Biochemist: The target is flavodoxin from Gammaproteobacteria: MKKIGIFYGSDTGNTEKIAYKIHKQLGKNNSKIFDISDSSLKKIKKFNILFFGIPTWYYGELQCDWPDSLSILKKIDLKNKIIALFGCGDQKDYSEYFCDSIGIMYDILKKKNAKLVGKWSTKNYKYEYSKAQKNKSYFFGLPIDEDNQSKLTNKRIKKWLQLVIQEINNILKNNFLHK

The starting minibinder is: MLTKEEFDKRVEEYKDQMREAIKKGDKKKLVEVYEKLESFIEDYIDESDGDDKDEAENFLMALEAFMEILLNE

A model of the two together, with the target as the first chain:
């Protein structure tokens, strides 16, 4: 794959760290990484394959740079773009809002006809409620919990990327092999 | 200049030729069709602007990724 765009917002640096781990594992020549606070969101249109890093703020709110960028995002054509979501949250201390920002962003992107990939099992997470759940078994993207489960982060990213790349390859094959 | 609808229709015709070449196992024909399609998209990109140009550039990137997967299988 020639170009993958990684776009992240971060308030504490955790989502930034995860975004750079993803960048490294994809290969630095296969992806470009952008902080949305640098007014870089218009560059989304230059990539067919996108990763969005979305931290959940206090009480399930989007990180502030993402809400300001939504008007820009609504103007970009997301049809046929393949988008995977990841985000940081605290399943223990914010158990009722665990990574809600993934769910909020998923709903916005789905309405824009993006191809969303990167569902992730809810196994080994313990929380009360999350808008990021597709069903009881799956999140819409990858939740990372550096506060309570930091030992799992590298393994979760590695496995998640393997699954995401497989999904991307299947979408691309379907787009070009099926009528 | 081609309309977006005409561009999409011609792209689909090229994709049909690629599917036929894949079914026959004809890698030489597949690459030949791919190169024609790539050139056609590049010409459309040069003549277009705004969202149509961006969409065509993204489609070309996806096509290149697909060919890389297919030729390495």
């Amino acid at each position: 794959m020639k170009k993958i765009g990684i776009f992240y917002g971060s308030d504490t640096g955790n989502t930034e760290k995860i975004a750079y781990k993803i960048h490294k594992q994809l290969g630095k020549n296969n992806s470009k990484i952008f902080d949305i606070s640098d007014s870089s969101l218009k560059k989304i249109k230059k990539f067919n394959i996108l990763f969005f890093g979305i931290p959940t703020w206090y009480y399930g709110e989007l990180q502030c740079d993402w809400p300001d960028s939504l008007s820009i995002l609504k103007k970009i054509d997301l049809k046929n773009k393949i988008i995977a979501l990841f985000g940081c949250g605290d399943q223990k201390d914010y158990s009722e809002y665990f990574c809600d920002s993934i769910g909020i962003m998923y709903d916005i992107l789905k309405k824009k006809n993006a191809k969303l990939v990167g569902k992730w099992s809810t196994k080994n997470y313990k929380y009360e409620y999350s808008k990021a759940q597709k069903n009881k078994s799956y999140f819409f993207g990858l939740p990372i919990d550096e506060d309570n489960q930091s030992k799992l982060t590298n393994k979760r990213i590695k496995k998640w990327l393997q699954l995401v790349i497989q999904e991307i390859n299947n979408i691309l094959k379907n787009n070009f092999l099926h009528k | 200049m081609l309309t977006k609808e005409e561009f999409d229709k011609r792209v689909e015709e090229y994709k049909d030729q690629m599917r036929e070449a894949i079914k026959k196992g004809d890698k030489k024909k597949l690459v030949e069709v791919y190169e024609k399609l790539e050139s056609f998209i590049e010409d459309y990109i040069d003549e277009s602007d705004g969202d149509d140009k961006d969409e065509a550039e993204n489609f070309l990137m996806a096509l290149e990724a697909f060919m890389e997967i297919l030729l390495n299988e």

Structural biologist: All structures and binding effects here are computed, so confirming them would take experiments.

Biochemist: Is the binder variant R19V+D54M+M61Y predicted to bind less or more avidly than the starting design?

Structural biologist: Less avidly. Neither has a reliable placement on the target, so contacts cannot explain why. The starting design remains the running best.

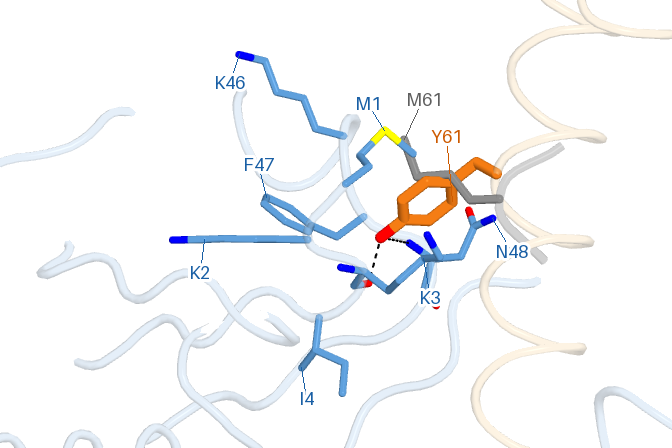
M61Y near target K2, K3, K46, F47 and N48, with the old side chain gray, the new one orange and target residues blue. Throughout, dashed lines are the polar contacts of just the one model drawn; the text follows the consensus of the predictions, so the two can differ.

Biochemist: True or false: relative to the running best, M61Q would favor binding.

Structural biologist: True, by prediction, and it is kept. The binder now takes a defined position, with Q61 in helix 3 hydrogen bonding to the backbone of target K46, F47 and N48. Glutamine's amide probably suits these backbone groups better than methionine's nonpolar tip.

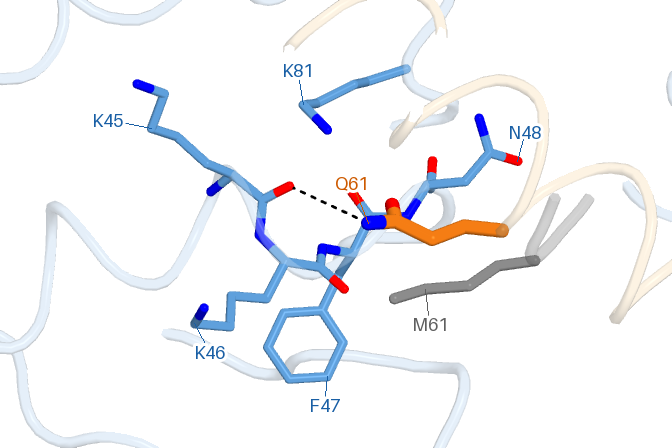
M61Q beside target K46, F47 and N48.

Biochemist: Evaluate F59M+I69L: better binder, worse binder, or equivalent?

Structural biologist: A better predicted binder, so both helix 3 mutations carry forward. M59 only grazes target F176, where phenylalanine packed, while L69 keeps the contacts with target N169 and L172. Binder K15 moves its hydrogen bond from the backbone of target N175 to that of F176 and joins binder M18 against target L177. Binder R19 and N58 lose hydrogen bonds. Neither mutation can be credited alone.

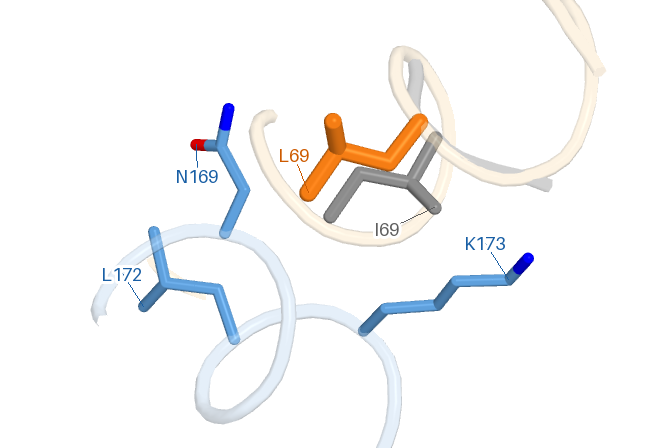
I69L near target N169, L172 and K173, with the old binder laid onto the new pose.

Biochemist: Describe the predicted binding consequence of E42K+A62M.

Structural biologist: Decline, and a large one. Binder E42 in helix 2 has no lasting target contact, while A62 in helix 3 rests on target F176. With the charge reversal and the larger side chain together, the binder cannot be placed reliably.

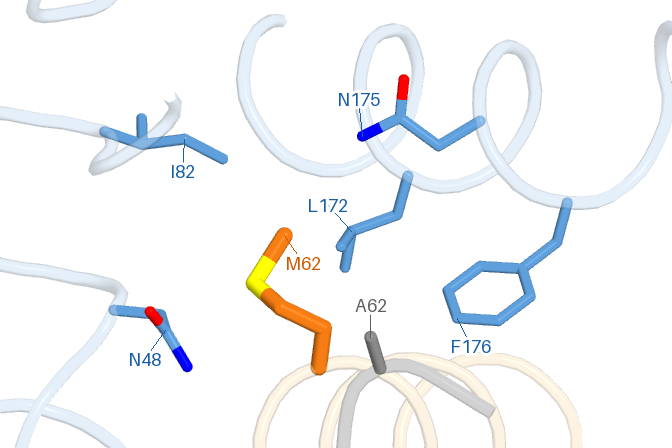
A62M near target N48, L172, N175 and F176.

Biochemist: Tell me plainly whether D51A+L69I helps or harms binding.

Structural biologist: It greatly harms predicted binding, and the pose becomes uncertain. Alanine cannot form the salt bridge from binder D51, in helix 3, to target K45. Isoleucine restores the earlier branching beside target N169 and L172. Either could contribute.

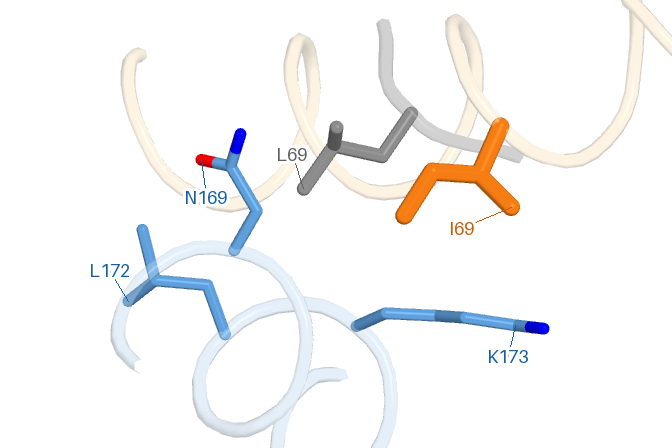
L69I beside target N169, L172 and K173.

Biochemist: Would D16K+D54E+A62V bind less or more avidly than the running best?

Structural biologist: Far less avidly, by prediction, with no dependable pose. Beforehand, binder D16 in helix 1 brushes target K179, D54 in helix 3 forms a salt bridge with target K46, and A62 meets target F176. Charge repulsion, a lengthened acid or valine's bulk could each interfere.

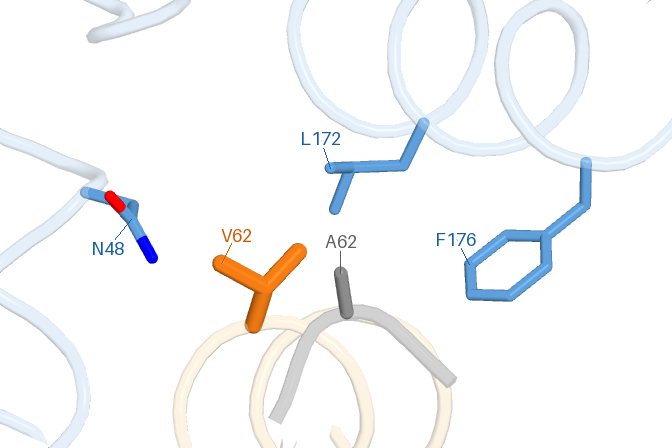
A62V near target N48, L172 and F176.

Biochemist: True or false: I22V+A62M+E64R would favor binding.

Structural biologist: False; it is expected to disfavor binding strongly. In the running best, I22 in helix 1 grazes target L177, A62 touches target F176, and E64 in helix 3 has no regular target partner. The variant's placement is too uncertain to reveal a cause.

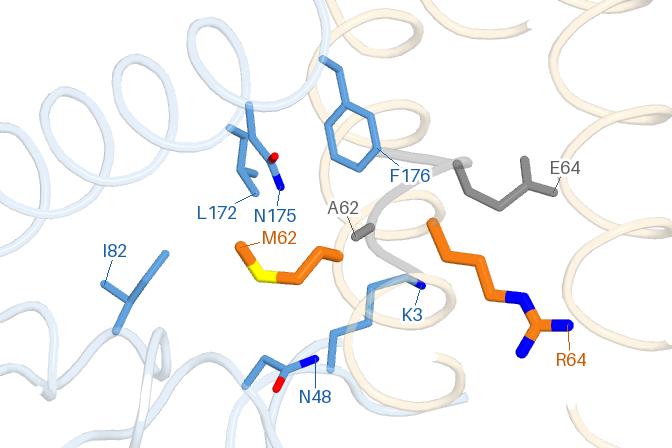
A62M+E64R with target K3, N48, L172, N175 and F176.

Biochemist: Evaluate A62M+A65Q: better, worse, or equivalent?

Structural biologist: A much worse predicted binder. Both helix 3 alanines grow, A62 against target F176 and A65 at the edge of target L172, and no trustworthy pose remains. This step cannot separate their effects.

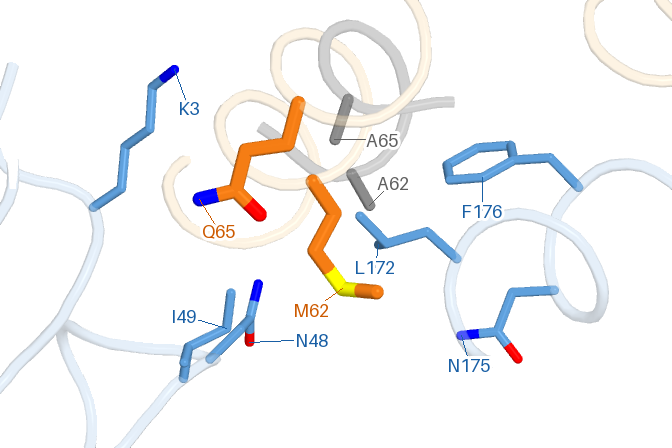
A62M+A65Q near target N48, I49, L172 and F176.

Biochemist: What is the predicted consequence of L63V+F66Y?

Structural biologist: Decline, a steep one. In helix 3, V63 still meets target F176, and Y66 still lies against target K173, F176 and L177. Other contacts rearrange: binder L37 leaves target F176, and binder D51 loses its salt bridge to target K45. The shorter side chain or the added hydroxyl may disturb the fit.

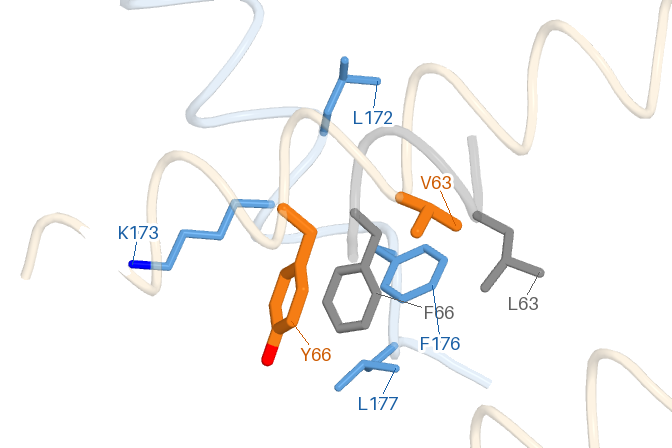
L63V+F66Y with target L172, K173, F176 and L177.

Biochemist: Does L37F+A65Q+L70I help or harm binding?

Structural biologist: It helps in the prediction, and all three are kept. F37 in helix 2 maintains the contact with target F176, now ring against ring. In helix 3, Q65 settles against target L172, which alanine hardly reached, and I70 gains contact with target K173. Fuller packing plausibly explains the combined gain.

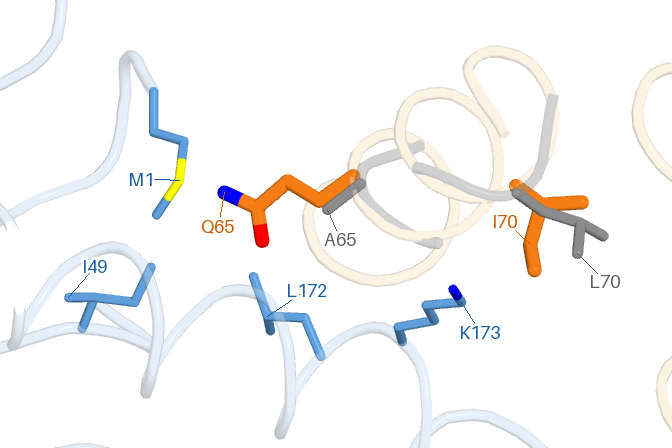
A65Q+L70I near target I49, L172 and K173.

Biochemist: Would E12K bind less or more avidly than the running best?

Structural biologist: Less avidly, as modelled. Binder E12 in helix 1 lightly touches target K179, whereas K12 makes no persistent contact. The reversal probably turns a weak attraction into repulsion.

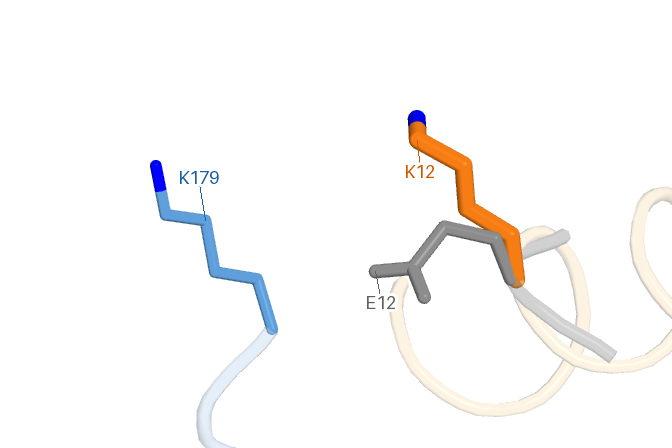
E12K and target K179.

Biochemist: True or false: D54T+I70V would favor binding.

Structural biologist: False; predicted binding is about the same, so the running best stays. T54 still rests against target K45 and K46 but gives up aspartate's salt bridges, and V70 loses touch with target K173. Those interactions appear dispensable here.

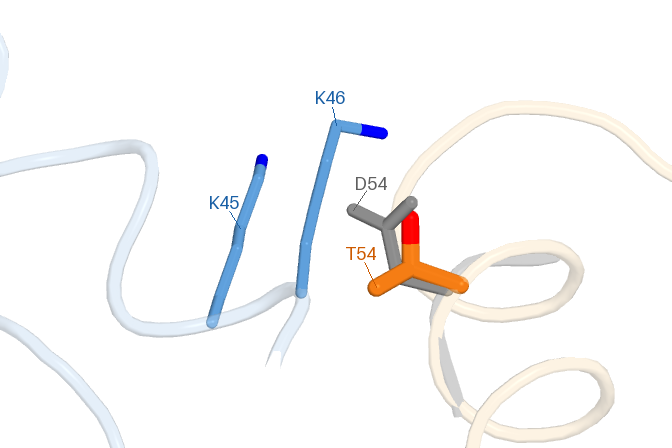
D54T beside target K45 and K46.

Biochemist: Evaluate N58H+Q61Y: better, worse, or equivalent?

Structural biologist: A far worse predicted binder, without a reliable pose. In the running best, N58 in helix 3 hydrogen bonds with target K45 and N48, while Q61 now only skims target K2, K3 and N48. Rings may fit this polar patch less well than slender amides.

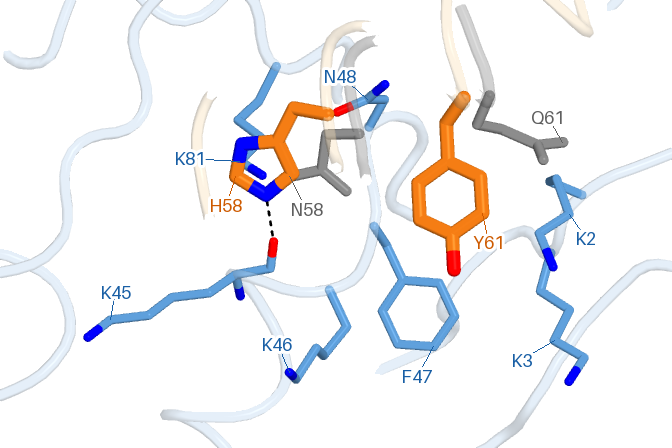
N58H+Q61Y near target K2, K3, K45, K46 and N48.

Biochemist: Give me a verdict on the predicted effect of M59L+A62M.

Structural biologist: Improvement, and both are kept. L59 packs against target F176, which methionine only grazed, and M62 reaches beyond that ring to target L172 and N175. Binder K15 trades its hydrogen bond to target F176 for bonds to N175, and binder R19 bonds to the target F176 backbone, while binder K15 and M18 leave target L177. A62M appeared in earlier losing combinations, so its effect may depend on the surrounding sequence.

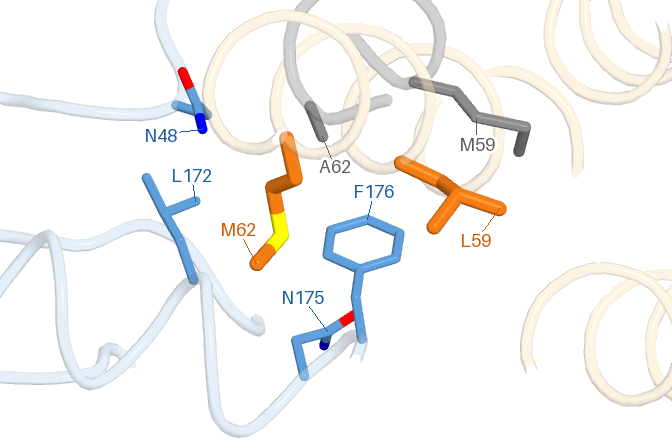
M59L+A62M with target N48, L172, N175 and F176.

Biochemist: Plainly, does Q65E+F66Y+I70N help or harm?

Structural biologist: It harms predicted binding badly. E65 loses glutamine's hydrogen bond to target N48 and most of its packing, and Y66 loses contact with target L172. N70 gains a hydrogen bond to the target K173 backbone, but binder K15 and R19 lose theirs to target N175 and F176. Extra charge or polarity may be unwelcome around that leucine.

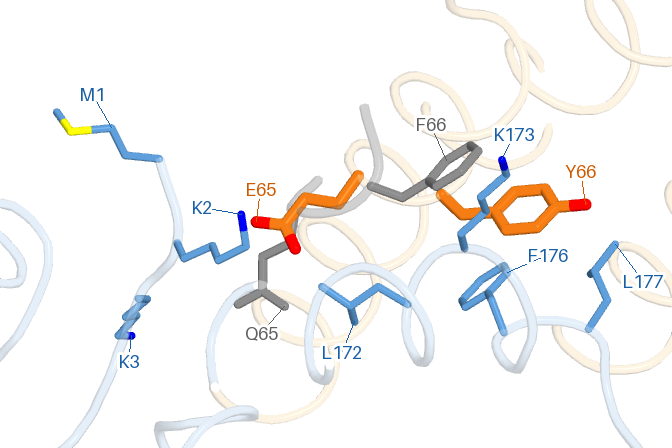
Q65E+F66Y near target M1, K2, L172, K173 and F176.

Biochemist: Would L63F+E73Q bind less or more avidly?

Structural biologist: Far less avidly, by prediction. F63 still contacts target F176, but neutral Q73, at the binder's end, loses the salt bridge to target K173. Binder K15 and M62 also lose contacts with target N175. Either the missing charge or the larger side chain could be responsible.

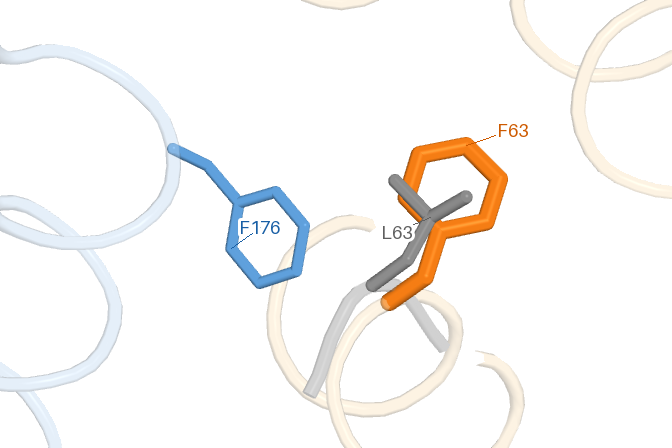
L63F beside target F176.

Biochemist: True or false: F66W+E68Q+L69W would favor binding.

Structural biologist: False; computed binding is much worse. W66 gains a hydrogen bond to the target K173 backbone but leaves L172. Q68 loses glutamate's faint contact with target M1 and K2, while W69 stays against target N169 and K173. The binder shifts, and its K15 and R19 lose their bonds to target N175 and F176. The tryptophans may be too bulky, though nothing isolates them.

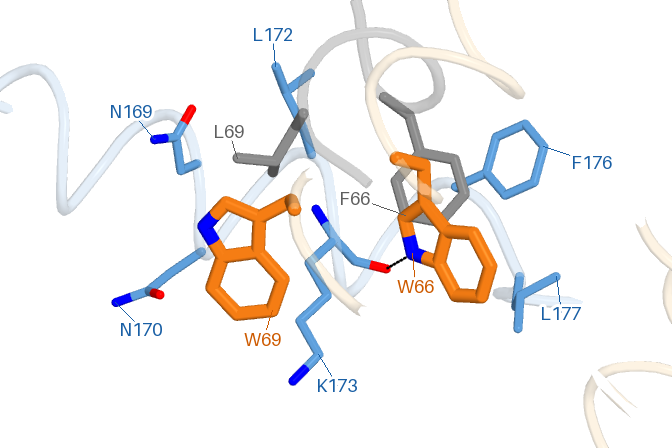
F66W+L69W with target N169, L172, K173, F176 and L177.

Biochemist: Evaluate E68F: better, worse, or equivalent?

Structural biologist: A far worse predicted binder. E68 in helix 3 only brushes target M1 and K2, and F68 finds no stable partner. The binder shifts, gaining packing with target L177 and a salt bridge to target K179, but losing hydrogen bonds to target N175 and F176. The acid may help orient it near the target's positive amino terminus, though such light contact hardly explains so large a drop.

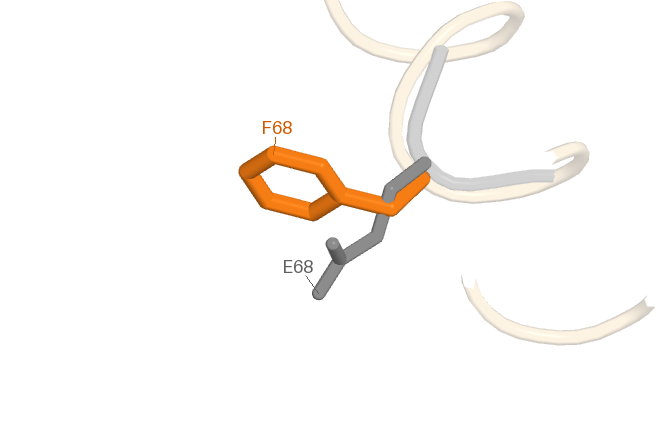
E68F with the old binder laid onto the new pose and no target residue close enough to draw.

Biochemist: Which design is best overall?

Structural biologist: The one carrying L37F+F59L+M61Q+A62M+A65Q+I69L+L70I. It is predicted to bind far better than the start, with a confidently modelled interface. Its sequence is: MLTKEEFDKRVEEYKDQMREAIKKGDKKKLVEVYEKFESFIEDYIDESDGDDKDEAENLLQMLEQFMELILNE

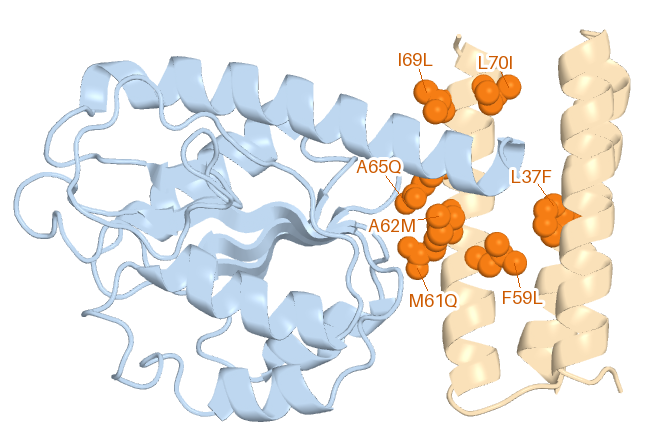
The final complex, with the target pale blue, the binder pale orange and side chains that differ from the start as orange spheres.

Biochemist: What does this target want from a binder?

Structural biologist: The predictions favor a nonpolar cradle around target F176, formed by binder F37, L59, M62, L63 and F66. Binder M62 and F66 extend it to target L172, and binder L69 covers target N169 and K173.

Around that core, they favor amides at binder 61 and 65, hydrogen bonding around target N48, and long basic side chains at binder 15 and 19, reaching the target backbone from N175 to H178. Binder E73 pairs with target K173, while the salt bridge from binder D54 to target K45 looks optional.

They disfavor lysine at binder 12 and phenylalanine at binder 68, each tested alone. Combinations placing tyrosine at binder 61, valine or phenylalanine at 63, or tyrosine or tryptophan at 66 also fare poorly. Those warnings are less certain, since A62M and A65Q lose together in one step yet both belong to the best design.